A leucine ends the chain of the target, a GIY-YIG domain-containing protein from the Terrabacteria group, offering a hydrophobic handle on its last loop. The starting design, a 63-residue minibinder, lay against it. All structures and binding effects here are computed estimates and would need confirming by experiment.

Target: MAGGTVVAATDAPLNARPGVYALGLHLDRSRQLDVGALGEITFPAGDYLYVGSAWGPGGLAARVQRHLRGGTGRHWHIDALRAVATPVALWLAPESRAECAWAQQLLALPGARIPAPRFGASDCRCPTHLIFFETIPPAATLLAGAQFVQLKML

Starting design: MTAEEQVEAVMIVLKAKGPIKISLEELVKILFKNYNIKDEETKKEFYKYAKKYYKDYEKYVSQ

A model of the two together, with the target as the first chain:
Amino acid sequence: MAGGTVVAATDAPLNARPGVYALGLHLDRSRQLDVGALGEITFPAGDYLYVGSAWGPGGLAARVQRHLRGGTGRHWHIDALRAVATPVALWLAPESRAECAWAQQLLALPGARIPAPRFGASDCRCPTHLIFFETIPPAATLLAGAQFVQLKML
Amino acid sequence: MTAEEQVEAVMIVLKAKGPIKISLEELVKILFKNYNIKDEETKKEFYKYAKKYYKDYEKYVSQ
């Protein structure tokens, strides 16, 4: 061995892998929130699906854990909503680059609305990466191929 | 999606809720409920991966 340990790519832990995620949030009453450069936005009560990606250090696990903990920072548009909404569902797709495709799939569902144009979409041409529903469609197979976690069980 | 990946997804969330002390038996109940697992062969597969990842979780909680 020429002076190193070879790590097999197939043995990498899932929690370090990059990819795409969707976070389900429930808002129990209407809120008016300051969303950085997007300004002040009124968010109706209901269910929200936020789609993002994580290609930086710590991958999906670090990014999702940051959103779930709620932190005090205002780095992402979603931080304002997370401060008042309850996480209820999570979808993970390791190694996926389909962030915009997921946002488009959700926007095409019956009852989908855009509560905040361009939310979370600064690096793409999507209308938004935050989708609102008065009642979320059945969740487990909503994003095919994704790892689903119902957060209220934890 | 594989049983291993599904177990890992639950572990990602569990770690985000803090270092919560739970038993392996409690973790297994959470997995079966989250994924609505009824089949005995599927339960065995999930139990295998729950044991694997529980070892790492114990180290995390004890630090």

The binder's first helix ran across the target's L14 loop, the helix bearing A61 and Q65, and the tail from Q147 to L154. Its second helix also met that tail. Each mutant was made from, and compared with, the best design so far, called the baseline.

## Mutant 1: I12A, A16Y

Together, I12A and A16Y in the first helix were predicted to destabilize the complex. I12 had rested on target N15, A61 and Q65, and A16 on target Q65 and L68. No reliable pose emerged. Lost bulk at 12 or crowding at 16 could have been responsible.

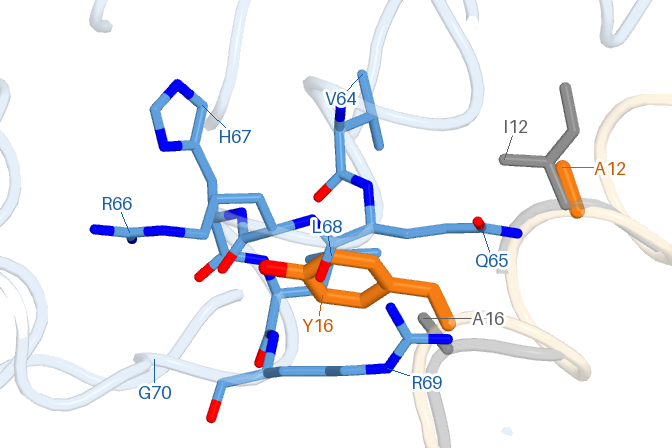
A16Y and I12A laid onto the earlier pose near target Q65 and L68, with old side chains gray, new ones orange and target residues blue. Here and below, any dashes link polar atoms that lie close in one sampled model; the text goes by what most predictions agree on, which may be fewer bonds.

## Mutant 2: N34L

The calculation disfavored N34L, in the second helix. The asparagine had hydrogen-bonded to the backbone of target Q150, which a leucine side chain cannot do. That may explain the result, though the mutant could not be placed with confidence.

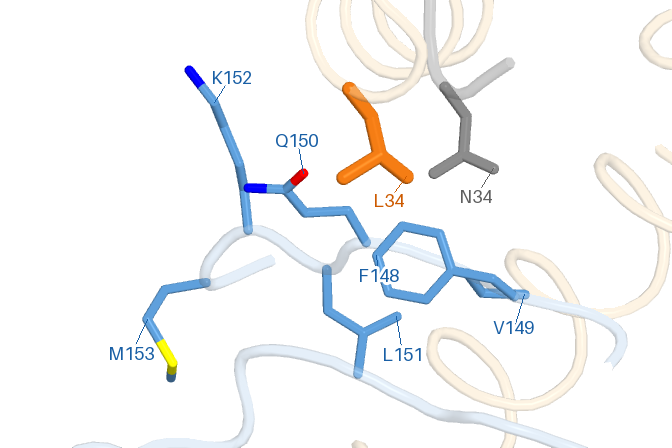
N34L beside target F148, V149 and Q150.

## Mutant 3: A16K

A16K underperformed in silico. A long, charged lysine replaced the methyl group that had sat against target Q65 and L68. The binding mode became uncertain, perhaps because the spot was too tight.

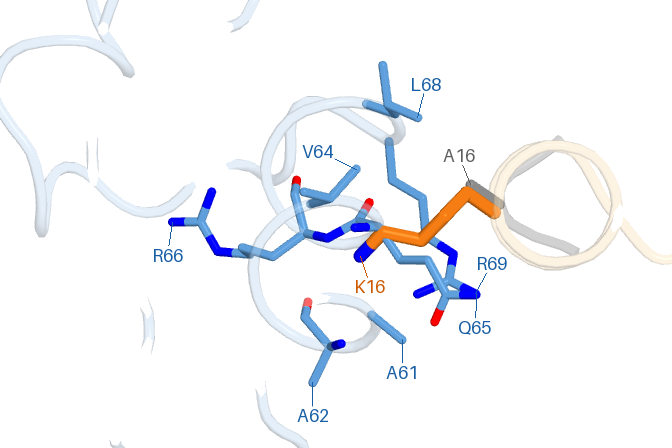
A16K laid onto the earlier pose near target Q65, L68 and R69.

## Mutant 4: A16R

A16R was a predicted loss. Arginine brought bulk and positive charge to alanine's place beside target Q65 and L68, with target R69 nearby. Crowding or repulsion was plausible, but there was no trustworthy pose to check.

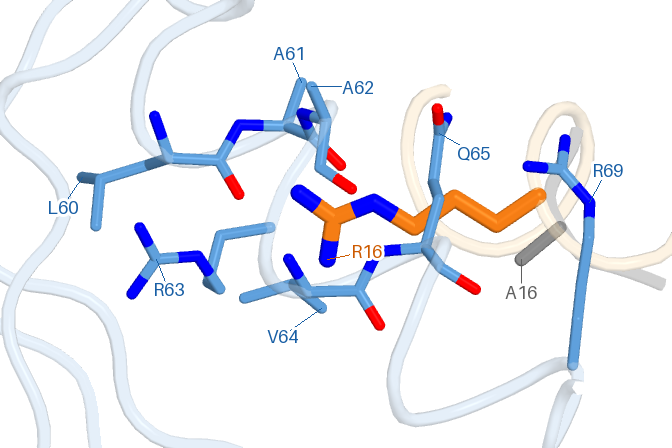
A16R laid onto the earlier pose near target A61, Q65 and R69.

## Mutant 5: V10W, K33L

The pairing of V10W in the first helix with K33L in the second was predicted to weaken binding. V10 had touched target V149, and K33 target M153. Both replacements were hydrophobic, like those partners, yet no convincing complex formed. Tryptophan may have been too large, although neither mutation was tested alone.

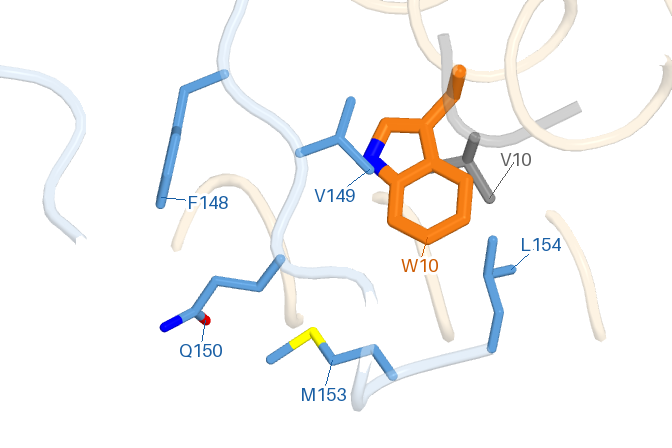
V10W near target V149, M153 and L154.

## Mutant 6: E8K

E8K, a charge reversal in the first helix, was disfavored by the calculation. The glutamate had lain against target L14 and hydrogen-bonded to its backbone. Lysine left the pose unresolved, possibly because a positive charge was unwelcome near target R17.

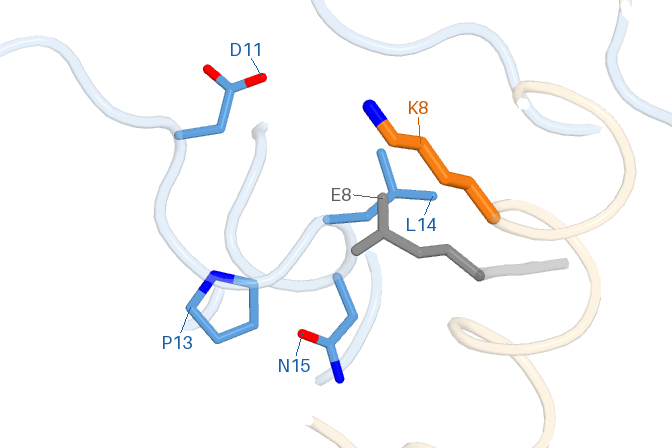
E8K beside target P13, L14 and N15.

## Mutant 7: M1L

M1L, at the binder's N-terminus, made no real difference in silico. Methionine had reached target A146 and Q147, whereas leucine met only Q147. Binder A9 also picked up that glutamine, while E5, E8 and I12 shed contacts. Either hydrophobic residue seemed adequate here, and the baseline kept methionine.

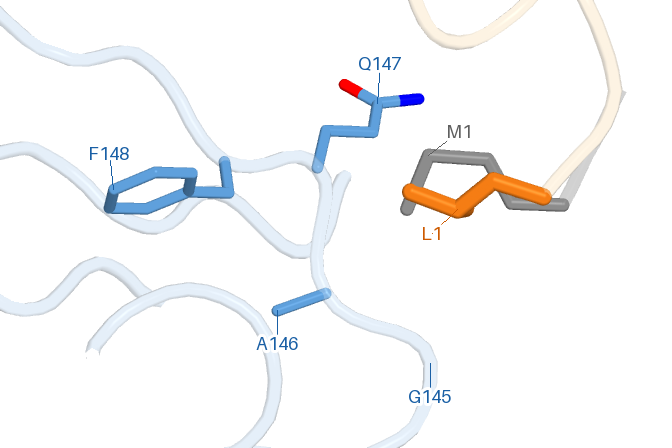
M1L near target A146 and Q147, with the old binder laid onto the new pose.

## Mutant 8: I12H

I12H was predicted to destabilize the complex. A polar ring replaced the isoleucine nestled against target N15, A61 and Q65. No dependable pose resulted, suggesting that this central position needed an aliphatic side chain.

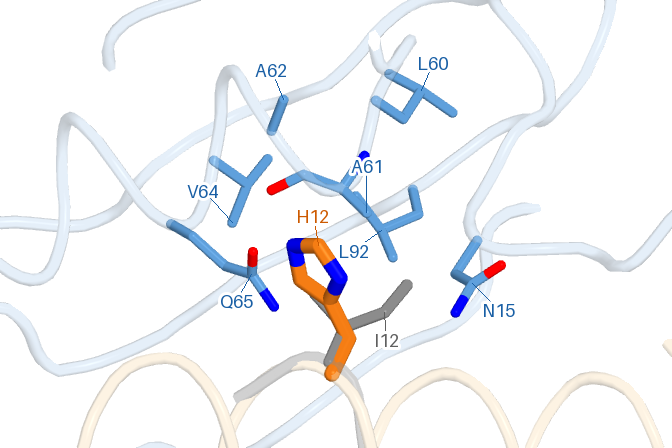
I12H laid onto the earlier pose among target N15, A61 and Q65.

## Mutant 9: E8T

With E8T, predicted binding stayed about level. Threonine gave up the hydrogen bond and packing with target L14 and leaned on target P13 instead, while contacts shifted along the first helix. That hydrogen bond thus looked dispensable, and lysine's charge or length the likelier problem in E8K. The mutation was not kept.

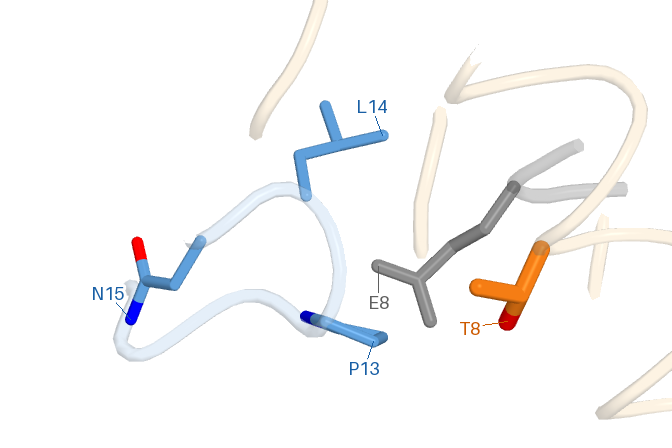
E8T beside target P13 and L14.

## Mutant 10: I12L, I30A

Combining I12L with I30A, in the second helix, was neutral in the calculation. Leucine at 12 kept target A61 but exchanged N15 and Q65 for L14 and V64. Alanine at 30 only grazed target L154, which isoleucine had packed against, and binder V10 now reached it. Gains and losses may have cancelled, and the starting design remained the baseline.

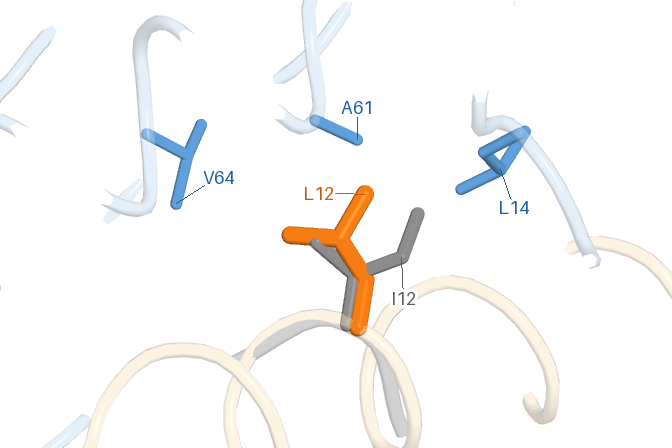
I12L among target L14, A61 and V64, with the old binder laid onto the new pose.

## Mutant 11: K15M

K15M, late in the first helix, was predicted to strengthen binding. The lysine's link to the target had been a backbone hydrogen bond with R69. Methionine instead packed against target L14 and N15, and the pose shifted. Binder M11 reached target L14, I12 left target Q65 for L60 and L92, and V13 let go of target L68.

A flexible, uncharged side chain probably suited the exposed leucine and let the helix settle into more hydrophobic surroundings. This mutant became the baseline.

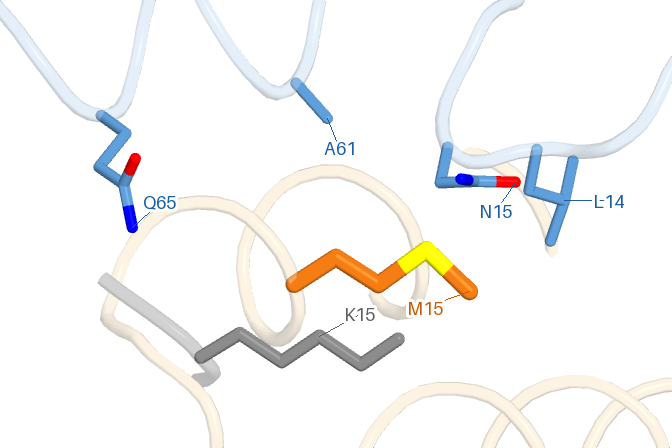
K15M with target L14, N15, A61 and Q65.

## Mutant 12: A9N

A9N brought a large predicted loss. On the first helix, the alanine had fitted against target Q147, near L92 and V149. With asparagine the binder had no well-defined placement. A larger, polar residue that is less inclined to form helices probably suited this close approach poorly.

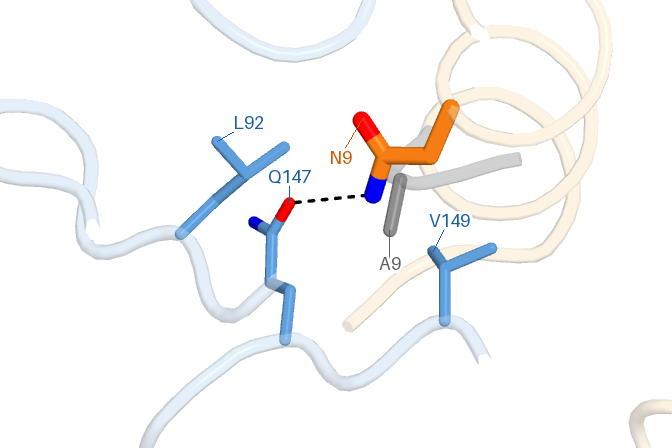
A9N near target L92, Q147 and V149.

## Mutant 13: K17P

At the end of the first helix, K17P underperformed in silico. Lysine had lain along target L154, and the proline mutant gave no credible pose. Proline lacks both that reach and a backbone NH, so it may have distorted the helix's last turn.

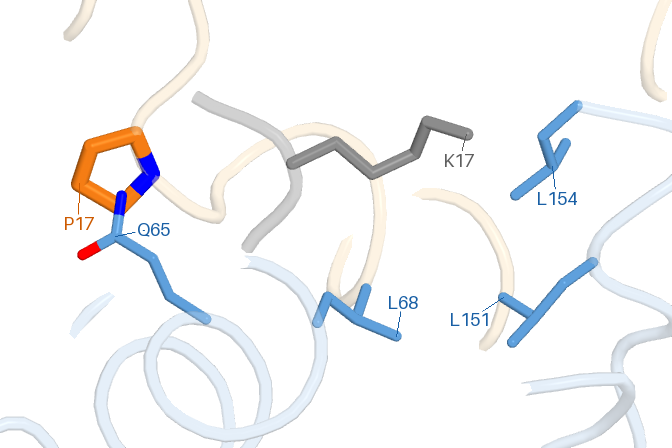
K17P laid onto the earlier pose near target L151 and L154.

## Mutant 14: A16V

The calculation strongly disfavored A16V. In the shifted pose, alanine sat against target A61, V64 and Q65. Even the modest step to branched valine left the complex ill-defined, pointing to a lack of room rather than to charge alone.

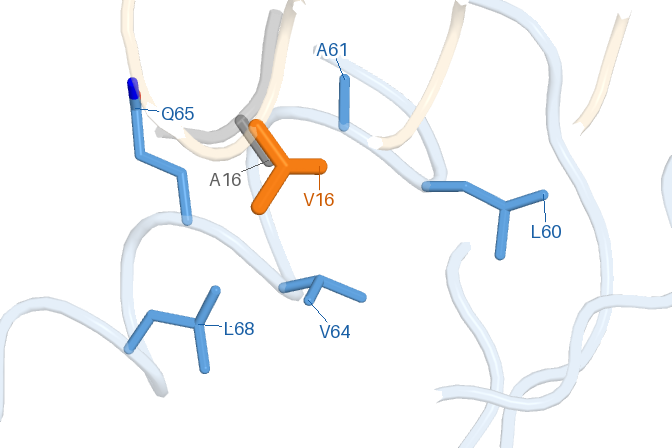
A16V facing target A61, V64 and Q65.

## Mutant 15: A16K

A16K, now on the M15 baseline, was predicted to weaken binding sharply. Alanine's snug fit against target A61, V64 and Q65 gave way to an uncertain pose. In both arrangements, the two helices apparently passed too close for a long side chain.

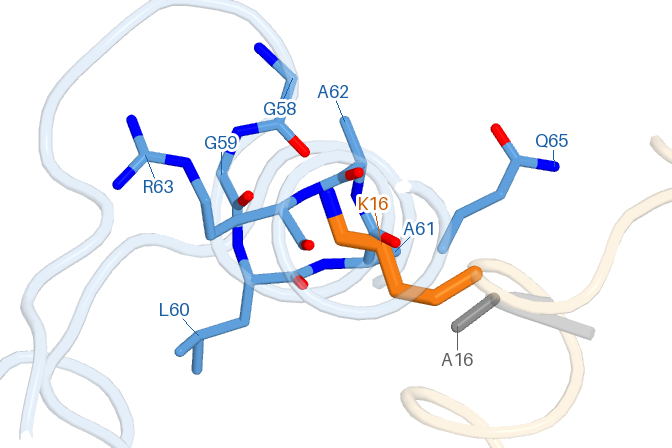
A16K laid onto the earlier pose near target A61, A62 and Q65.

## Mutant 16: E5Q, Y60W

E5Q in the first helix and Y60W in the third were together predicted to stabilize the complex greatly. Both positions kept their partners, target Q147 and N15 respectively. Elsewhere, binder I12 reached target R17, and A16 gained a backbone hydrogen bond to target Q65.

These small changes did not account for so large a gain. Glutamine shed a charge that no longer had a salt bridge, and tryptophan offered a broader ring, but their effects could not be separated. Both entered the baseline.

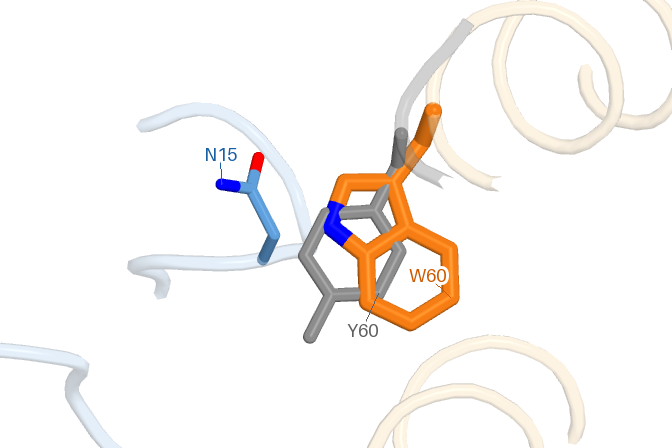
Y60W against target N15.

## Mutant 17: L14A, G18V

Binder mutations L14A, in the first helix, and G18V, in the following loop, amounted to a predicted loss. Alanine only brushed target L154, where leucine had packed. Valine took up that contact, whereas glycine had just skimmed target Q65. Binder E8 and M15 gained contacts, but M11, I12 and V13 lost some. Valine may have been a poor substitute for the lost packing, or may have strained the turn.

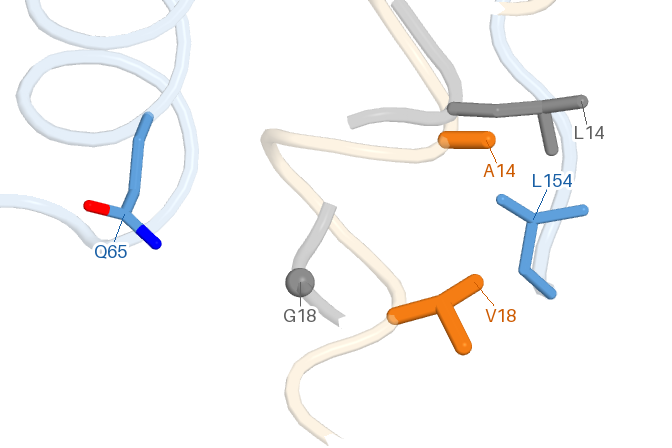
L14A and G18V near target Q65 and L154.

## Mutant 18: V10L

V10L outperformed the baseline in silico. Valine had touched target V149, while the longer leucine extended to L154. Binder M1, V13 and M15 gained target F148, L151 and A61 respectively, though A9, I12 and V13 also gave up contacts. Leucine probably covered the hydrophobic tail better without tryptophan's bulk, and it favors helices more than valine does. It was carried forward.

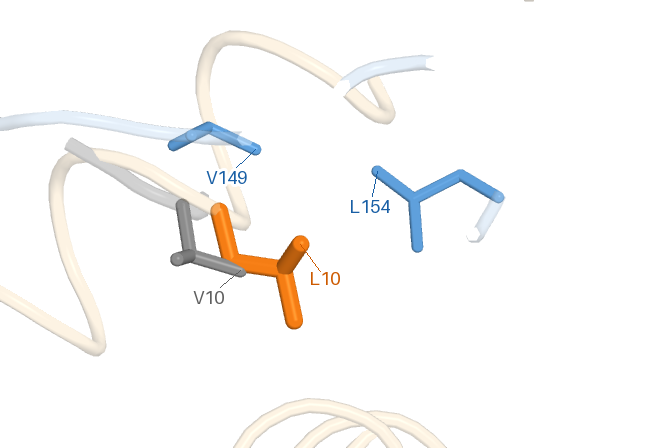
V10L with target V149 and L154.

## Mutant 19: Q6N, D56E

The calculation disfavored Q6N in the first helix combined with D56E in the third. Glutamine had no lasting partner, and asparagine scarcely reached target Q147. Glutamate retained aspartate's packing and hydrogen bond with target L14 but lost P13. The contacts that M1, V13 and M15 had gained with V10L disappeared, while A9 and I12 gained others. The longer acid may have nudged the binder aside, though Q6N could equally have contributed.

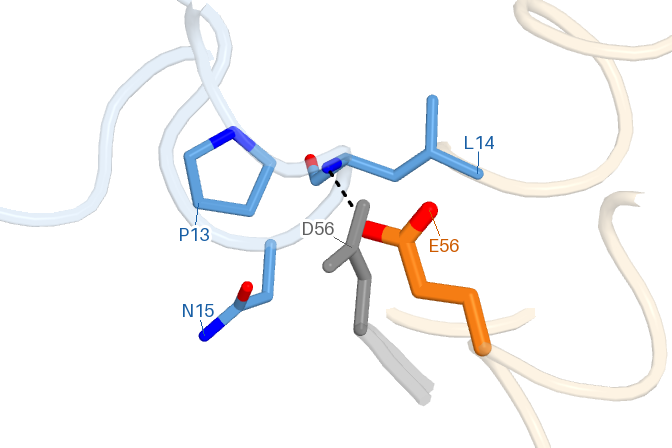
D56E beside target P13, L14 and N15.

## What the target wants

The best design was mutant 18, carrying E5Q, V10L, K15M and Y60W. It was predicted to bind far better than the starting design, with a confidently modelled interface.

Final design: MTAEQQVEALMIVLMAKGPIKISLEELVKILFKNYNIKDEETKKEFYKYAKKYYKDYEKWVSQ

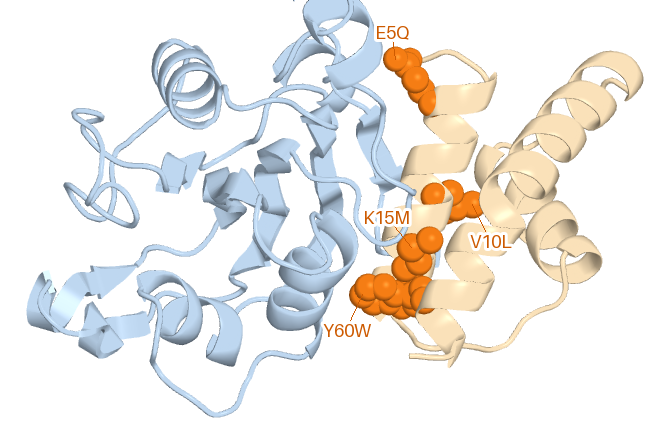
The whole final complex, with the target pale blue, the binder pale orange and side chains that differ from the start as orange spheres.

The predictions favored a hydrophobic face on the binder's first helix. Position 12 suited a sizeable aliphatic residue against target L14, L60, A61 and L92. Methionines at 11 and 15 covered target L14, while L10, V13 and the long side chain of K17 met target L154. Alanine was preferred at 9 and especially at 16, which pressed against target V64 and Q65.

Polar contacts framed this core. Binder E8 paired with target R17 and Q147, although threonine was tolerated there earlier, and the backbone of binder G18 bonded to target Q65 and R69. From the third helix, D56 bonded to the backbone of target L14, and W60 spread over target N15, A61, A62 and Q65. The benefit of that tryptophan was seen only together with glutamine at 5.

The calculations argued against larger residues at binder position 16, asparagine at 9, histidine at 12, lysine at 8, proline at 17 and leucine at 34. Tryptophan at 10, alanine at 12 or 14, valine at 18 and glutamate at 56 were disfavored only in pairs, so each remained less certain.